Biochemist: The target is a thioredoxin-dependent peroxiredoxin from a Chitinophagaceae bacterium.

Target sequence: MLEAGDKVPMFKGIDQNGNVFDYRDHKQKKIIIFFFPKSMTPTCTTQACNLRDNYKELHKRGFTLIGISPDGSELQQKFIKTYKLPYTLISDSDAKIMNRFGVWGEKQLYGRKYEGVHRTTFVIEGRKIMHVFKRPRNKMHSEEIMAVIDNRS

Starting minibinder: GEEEEEELEQEAMEEIEELWIMLEEGSESKEDVKKAFARIKEKVKDVSDPEVKMLIDSLDEKVLEILEEN

This is the structural model for those sequences.
Amino acid sequence: MLEAGDKVPMFKGIDQNGNVFDYRDHKQKKIIIFFFPKSMTPTCTTQACNLRDNYKELHKRGFTLIGISPDGSELQQKFIKTYKLPYTLISDSDAKIMNRFGVWGEKQLYGRKYEGVHRTTFVIEGRKIMHVFKRPRNKMHSEEIMAVIDNRS
Amino acid sequence: GEEEEEELEQEAMEEIEELWIMLEEGSESKEDVKKAFARIKEKVKDVSDPEVKMLIDSLDEKVLEILEEN
């Protein structure tokens, strides 16, 4: 998994509208990338809606939000429309972006093992990872992000 | 204390997520789904957080939906 101090790898993906997102065009910016397992689930909806409700405060601090999941663009578009999410979602159905960030791997639930997304958020400035949330607090995620951003000197 | 309850809440939310995805993919037996859901409910039985309760109710409806299919 990438850590604070690491450079963000170059990547491309398809957004919820079918348009190409190329990180090369965004490498100078302040960006929050949050990786999540699946659009429209109750837990991902809690996280997404918390981020939506505090989007203006993150944007005032100069940050844009980008969500990345293995979902296809159609399900991501449904997620955007259903919950009025004001940010970009990127489809990573082959897990290429997730593998470059090191957030795709083995998971388990009560002894059952499978591969999937480890919910992880990266706070990025100018292509440098400034902070990593390996266990985002879905109900308070924007608040913990802002605390990290605001305590930087 | 409050920090311990927050950890139980967050862990339960992730387990609810994982079980929800497994249910949608149809990868588990009905018996395994019941066992996993029972373990999640036991973990949070004393948690009073309204959001966790709402997520448990949503998962309960999803489990009932799956168990009623032929």

Structural biologist: All structures and binding effects here are computed, not measured.

Biochemist: Binder Ala36 grazes target Tyr110. In which direction does A36I push binding?

Structural biologist: Upward, in the prediction, so this variant becomes the reference we build on. Isoleucine rests against target Leu109 and Tyr110, probably covering hydrophobic surface that alanine leaves open.

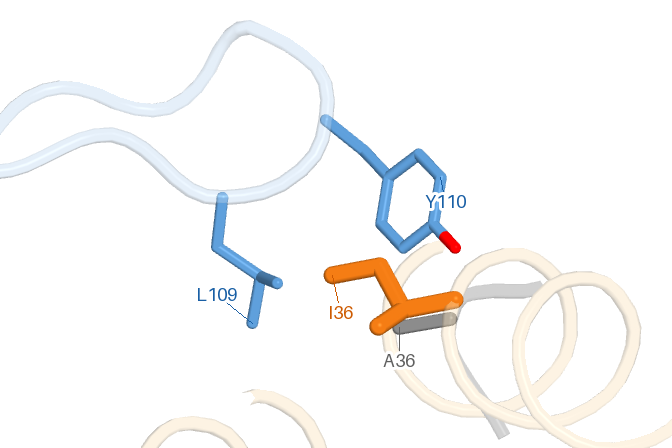
A36I by target Leu109 and Tyr110, with the old side chain gray, the new orange and target residues blue. Throughout, dashed lines are the polar contacts of just the one model drawn; the discussion ignores those that don't recur across predictions.

Biochemist: Binder Glu18 pairs with target Lys107 and hydrogen-bonds to Tyr114; binder Lys35 has no stable partner. Would skipping E18D with K35R mean missing a better binder?

Structural biologist: No, predicted binding is similar, and the reference stays. Aspartate keeps both interactions, while arginine hydrogen-bonds to the target's Tyr110 backbone without evident benefit.

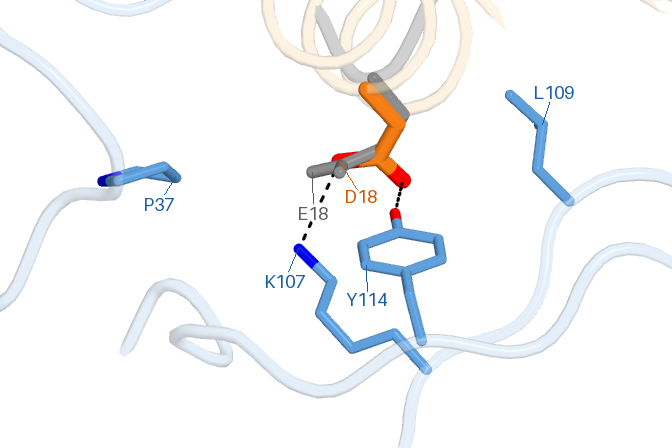
E18D by target Lys107 and Tyr114.

Biochemist: Binder Met22 touches target Leu109, Arg112 and Tyr114; binder Lys35 is free, and Lys43 brushes target Tyr110. Does binding survive M22L, K35R and K43F intact?

Structural biologist: Yes, and it is predicted to improve, so all three carry forward. Leucine keeps only Tyr114, arginine bonds to Tyr110's backbone, and phenylalanine just skims that tyrosine. No single mutation can take the credit.

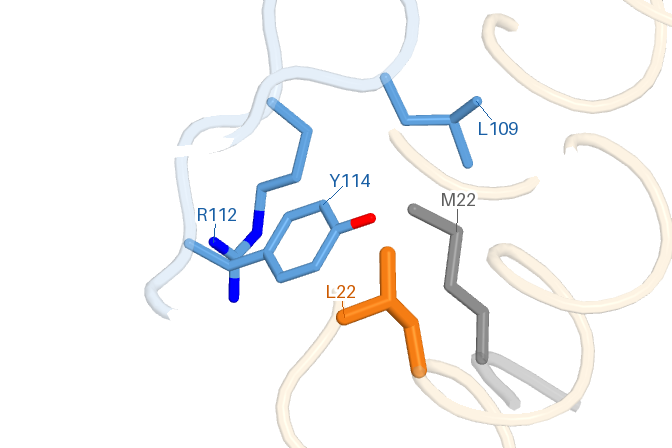
M22L by target Leu109, Arg112 and Tyr114.

Biochemist: Binder Glu15 lies against target Leu109 and Tyr110, hydrogen-bonding to the latter. Which way does E15I move binding?

Structural biologist: Nowhere, as modelled; the reference stands. Isoleucine touches both residues, suggesting the hydrogen bond is dispensable.

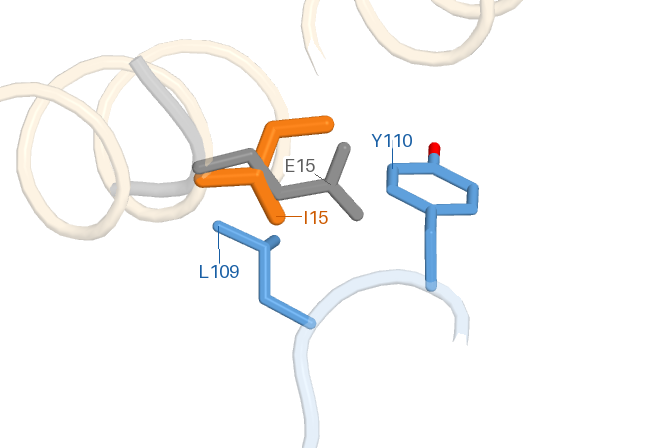
E15I by target Leu109 and Tyr110.

Biochemist: Besides Glu15 on that patch, binder Glu17 hydrogen-bonds to target Thr41 and Thr43, and binder Glu28 pairs with target Arg112. Would dropping the E15M, E17D and E28Y variant cost us a better binder?

Structural biologist: No, computed binding is about level, so none is kept. Methionine retains the packing, aspartate holds both threonines and adds target Cys44 and Arg119, and tyrosine loses contact. Gains and losses may cancel.

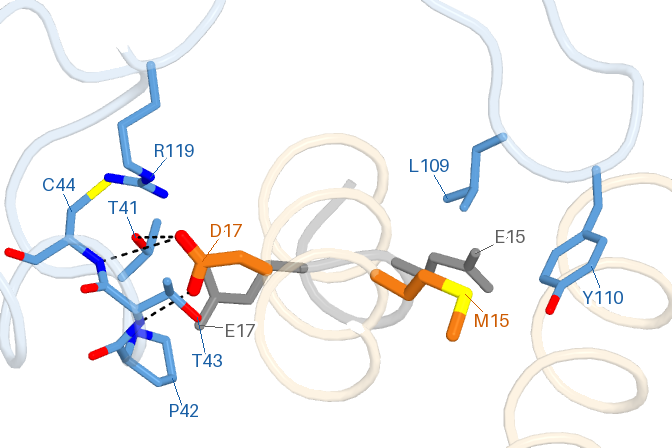
E17D and E15M by target Thr41, Thr43, Leu109, Tyr110 and Arg119.

Biochemist: Binder Glu7 now only grazes target Arg135. Does binding withstand E7F?

Structural biologist: Yes, it is predicted to hold steady, leaving the reference unchanged. Phenylalanine hardly reaches Arg135 either, so this position looks peripheral.

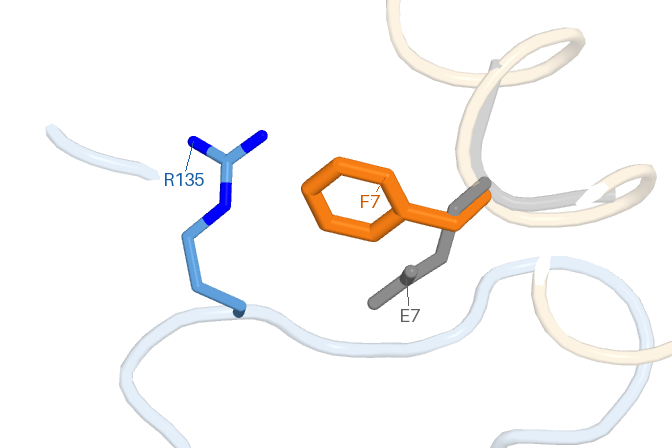
E7F by target Arg135.

Biochemist: Binder Glu28 leans on target Arg112 and forms a salt bridge with it. Where does E28D send binding?

Structural biologist: Upward, by prediction, giving a new reference. Aspartate keeps the bridge with less packing. The shorter acid may suit this binder loop, but the contacts don't explain the gain.

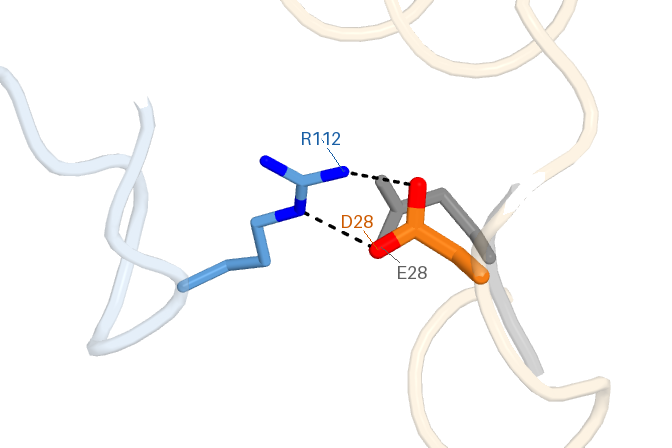
E28D by target Arg112.

Biochemist: Binder Met13 sits against target Pro42. If I leave out M13L, do I miss an improvement?

Structural biologist: No, expected binding is much the same, so methionine stays. Leucine meets target Thr43 instead, apparently an even trade.

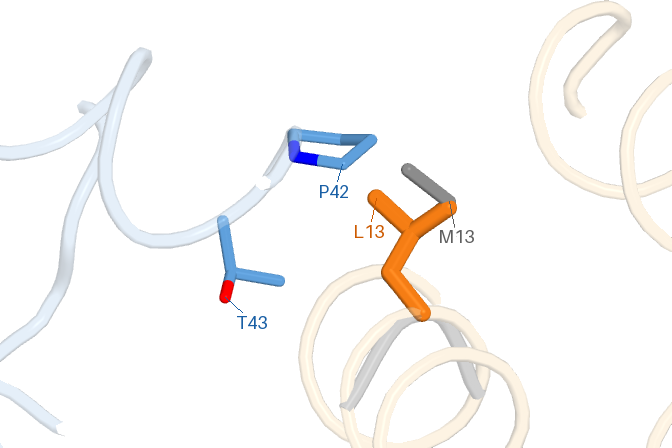
M13L by target Pro42 and Thr43.

Biochemist: Binder Glu15 contacts target Leu109 and Tyr110, binder Leu22 now meets target Arg112 and Tyr114, and binder Glu24 skims target Lys38. Does binding survive E15K, L22A and E24R?

Structural biologist: Yes, with no predicted gain, so the reference holds. Lysine preserves the packing, alanine retains only Arg112, and arginine finds no lasting partner. A new salt bridge from binder Glu25 to target Arg112 may compensate.

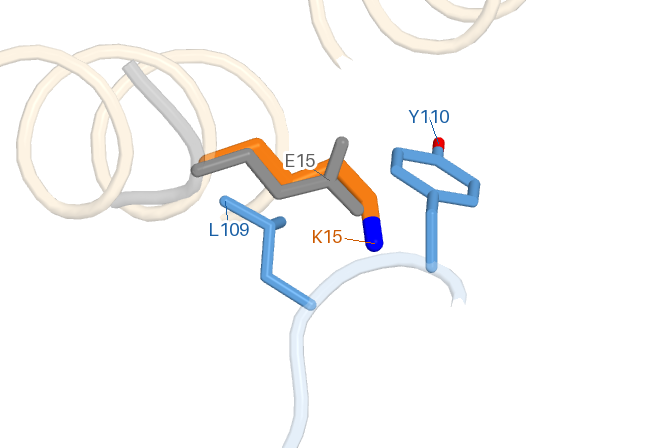
E15K by target Leu109 and Tyr110.

Biochemist: Binder Ile40 rests on target Tyr110. In which direction does I40Y push binding?

Structural biologist: Downward, in the model, so isoleucine stays. Tyrosine still touches Tyr110, but binder Glu15, Arg35 and Ile36 each lose a contact on that patch, suggesting the ring crowds its neighbours.

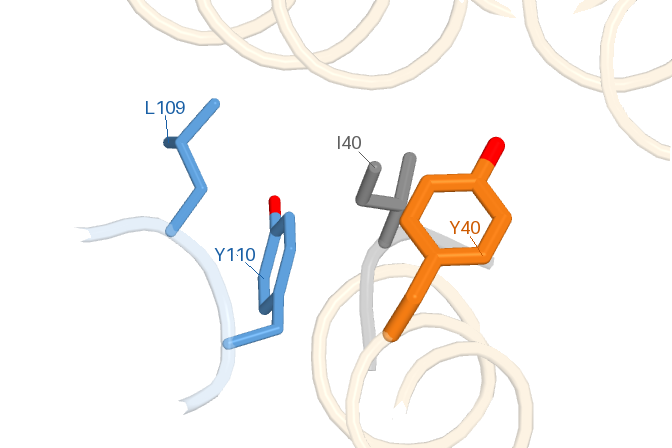
I40Y by target Leu109 and Tyr110.

Biochemist: Binder Glu25 brushes target Arg112, and binder Ser27 hydrogen-bonds to it. Would omitting E25R with S27E mean missing a better binder?

Structural biologist: Yes, predicted binding improves, and both join the reference. Arginine hydrogen-bonds to the target's Glu115 backbone, while glutamate scarcely reaches Arg112. Binder Glu17 also gains a salt bridge to target Arg119. These bonds may help, though neither mutation is isolated.

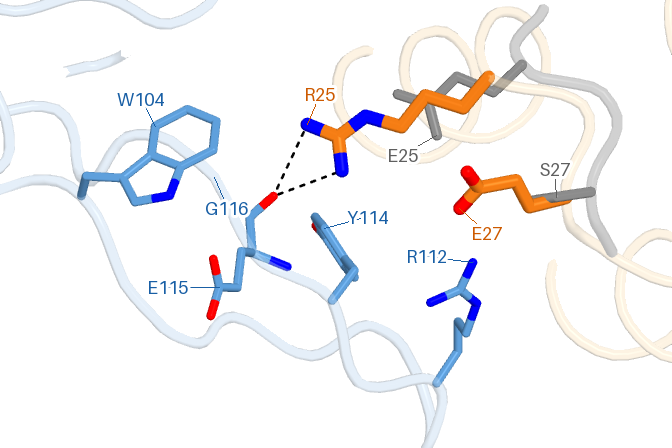
E25R and S27E by target Arg112 and Glu115.

Biochemist: Binder Leu19 lightly touches target Leu109. Does binding come through L19K intact?

Structural biologist: No, it is predicted to weaken sharply, so we keep the reference. Lysine lies against Leu109, while binder Met13 and Glu17 lose bonds to target Thr43 and Arg119, respectively. Placing a charge in hydrophobic surroundings is a plausible cause.

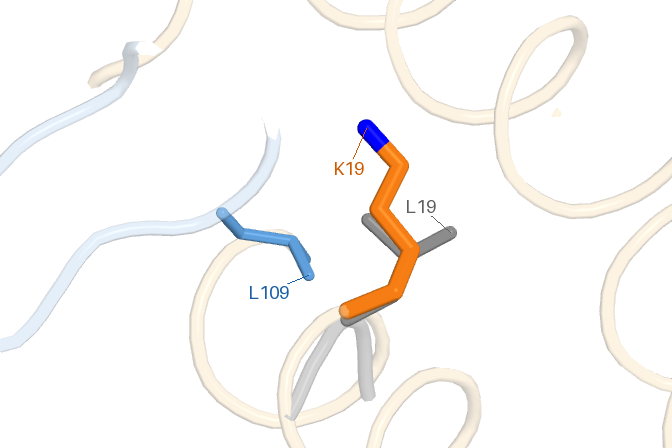
L19K by target Leu109.

Biochemist: Binder Met13 contacts target Pro42 and Thr43; binder Glu17 bonds to target Thr41 and Arg119. Which way do M13W and E17F take binding?

Structural biologist: Steeply downward, as computed; neither is kept. Tryptophan touches Pro42 and Thr43, and phenylalanine touches Thr41, but the hydrogen bonds and salt bridge vanish. Lost polar bonds, added bulk or both could be responsible.

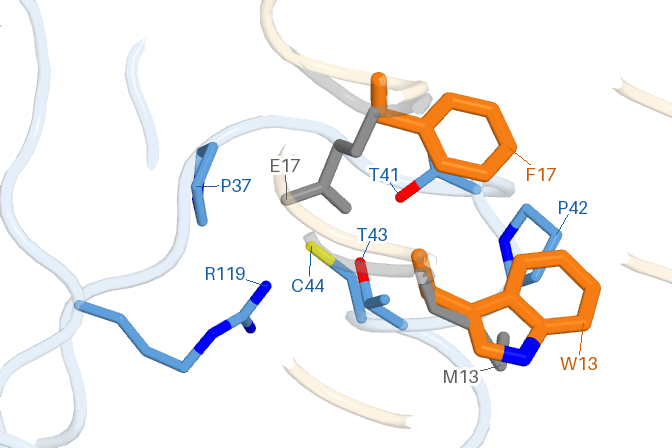
E17F and M13W by target Thr41, Pro42, Thr43 and Arg119.

Biochemist: Binder Glu18 still engages target Lys107 and Tyr114. Would I lose an improvement by dropping E18D alone?

Structural biologist: No, modelled binding is comparable, so glutamate remains. Aspartate makes the same contacts, suggesting either acid can reach.

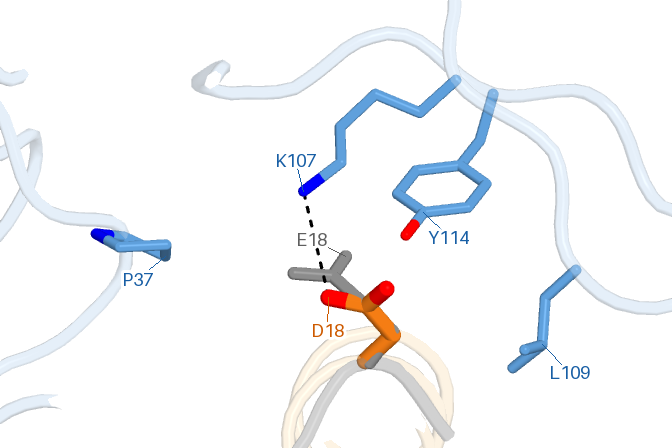
E18D by target Lys107 and Tyr114.

Biochemist: Binder Arg39 lies on target Tyr110, binder Lys53 has no target partner, and binder Leu55 meets target Pro42. Does binding survive R39Q, K53R and L55Y?

Structural biologist: Yes, essentially unchanged in the prediction, and the reference stays. Glutamine and tyrosine inherit their predecessors' partners and arginine remains free, which probably explains the tie.

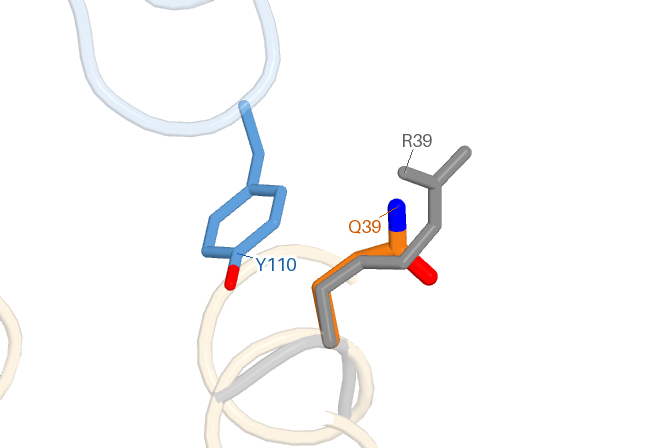
R39Q by target Tyr110.

Biochemist: Binder Glu18 holds target Lys107 and Tyr114, binder Leu19 grazes target Leu109, and binder Arg39 meets target Tyr110. Where do E18D, L19F and R39Q push binding?

Structural biologist: Nowhere, by prediction, so none carries forward. Aspartate and glutamine preserve their contacts, and phenylalanine settles against Leu109. That position seems to accept hydrophobic bulk more readily than lysine's charge.

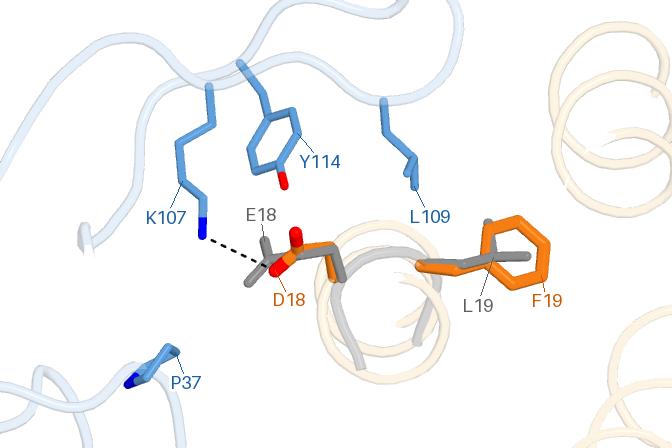
E18D and L19F by target Lys107, Leu109 and Tyr114.

Biochemist: And R39Q alone, where binder Arg39 rests on target Tyr110? Would skipping it forfeit a better binder?

Structural biologist: No, expected binding is similar, and the reference stands. Glutamine also lies against Tyr110, so the charge appears unnecessary.

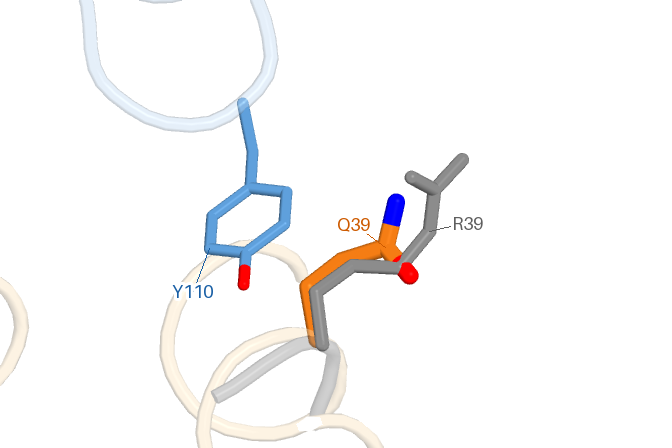
R39Q by target Tyr110.

Biochemist: Which design comes out best overall?

Structural biologist: The one carrying M22L, E25R, S27E, E28D, K35R, A36I and K43F, which is predicted to bind far better than the start.

Final sequence: GEEEEEELEQEAMEEIEELWILLERGEDSKEDVKRIFARIKEFVKDVSDPEVKMLIDSLDEKVLEILEEN

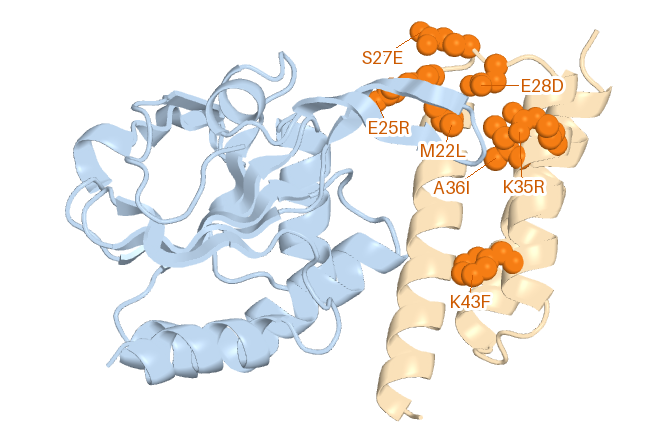
The final complex, with the target pale blue, the binder pale orange and mutated side chains as orange spheres.

Biochemist: What does this target want from a binder?

Structural biologist: The predictions favor an acidic first helix facing the target's basic residues. Binder Glu6, Glu9, Glu18 and Glu24 pair with target Arg137, Lys139, Lys107 and Lys38, respectively, while binder Glu14 and Glu17 share target Arg119. Binder Gln10, Arg25 and Arg35 hydrogen-bond to the target's backbone, and a short acid at binder position 28 suits target Arg112.

They also favor hydrophobic cover: binder Ile36 and Ile40 over target Leu109 and Tyr110, binder Leu22 on target Tyr114, and binder Met13 and Leu55 on target Pro42. Binder positions 7, 15 and 39 tolerate different chemistry. The changes to avoid, by these predictions, are lysine at binder position 19, tyrosine at 40, and large aromatics at 13 and 17 together.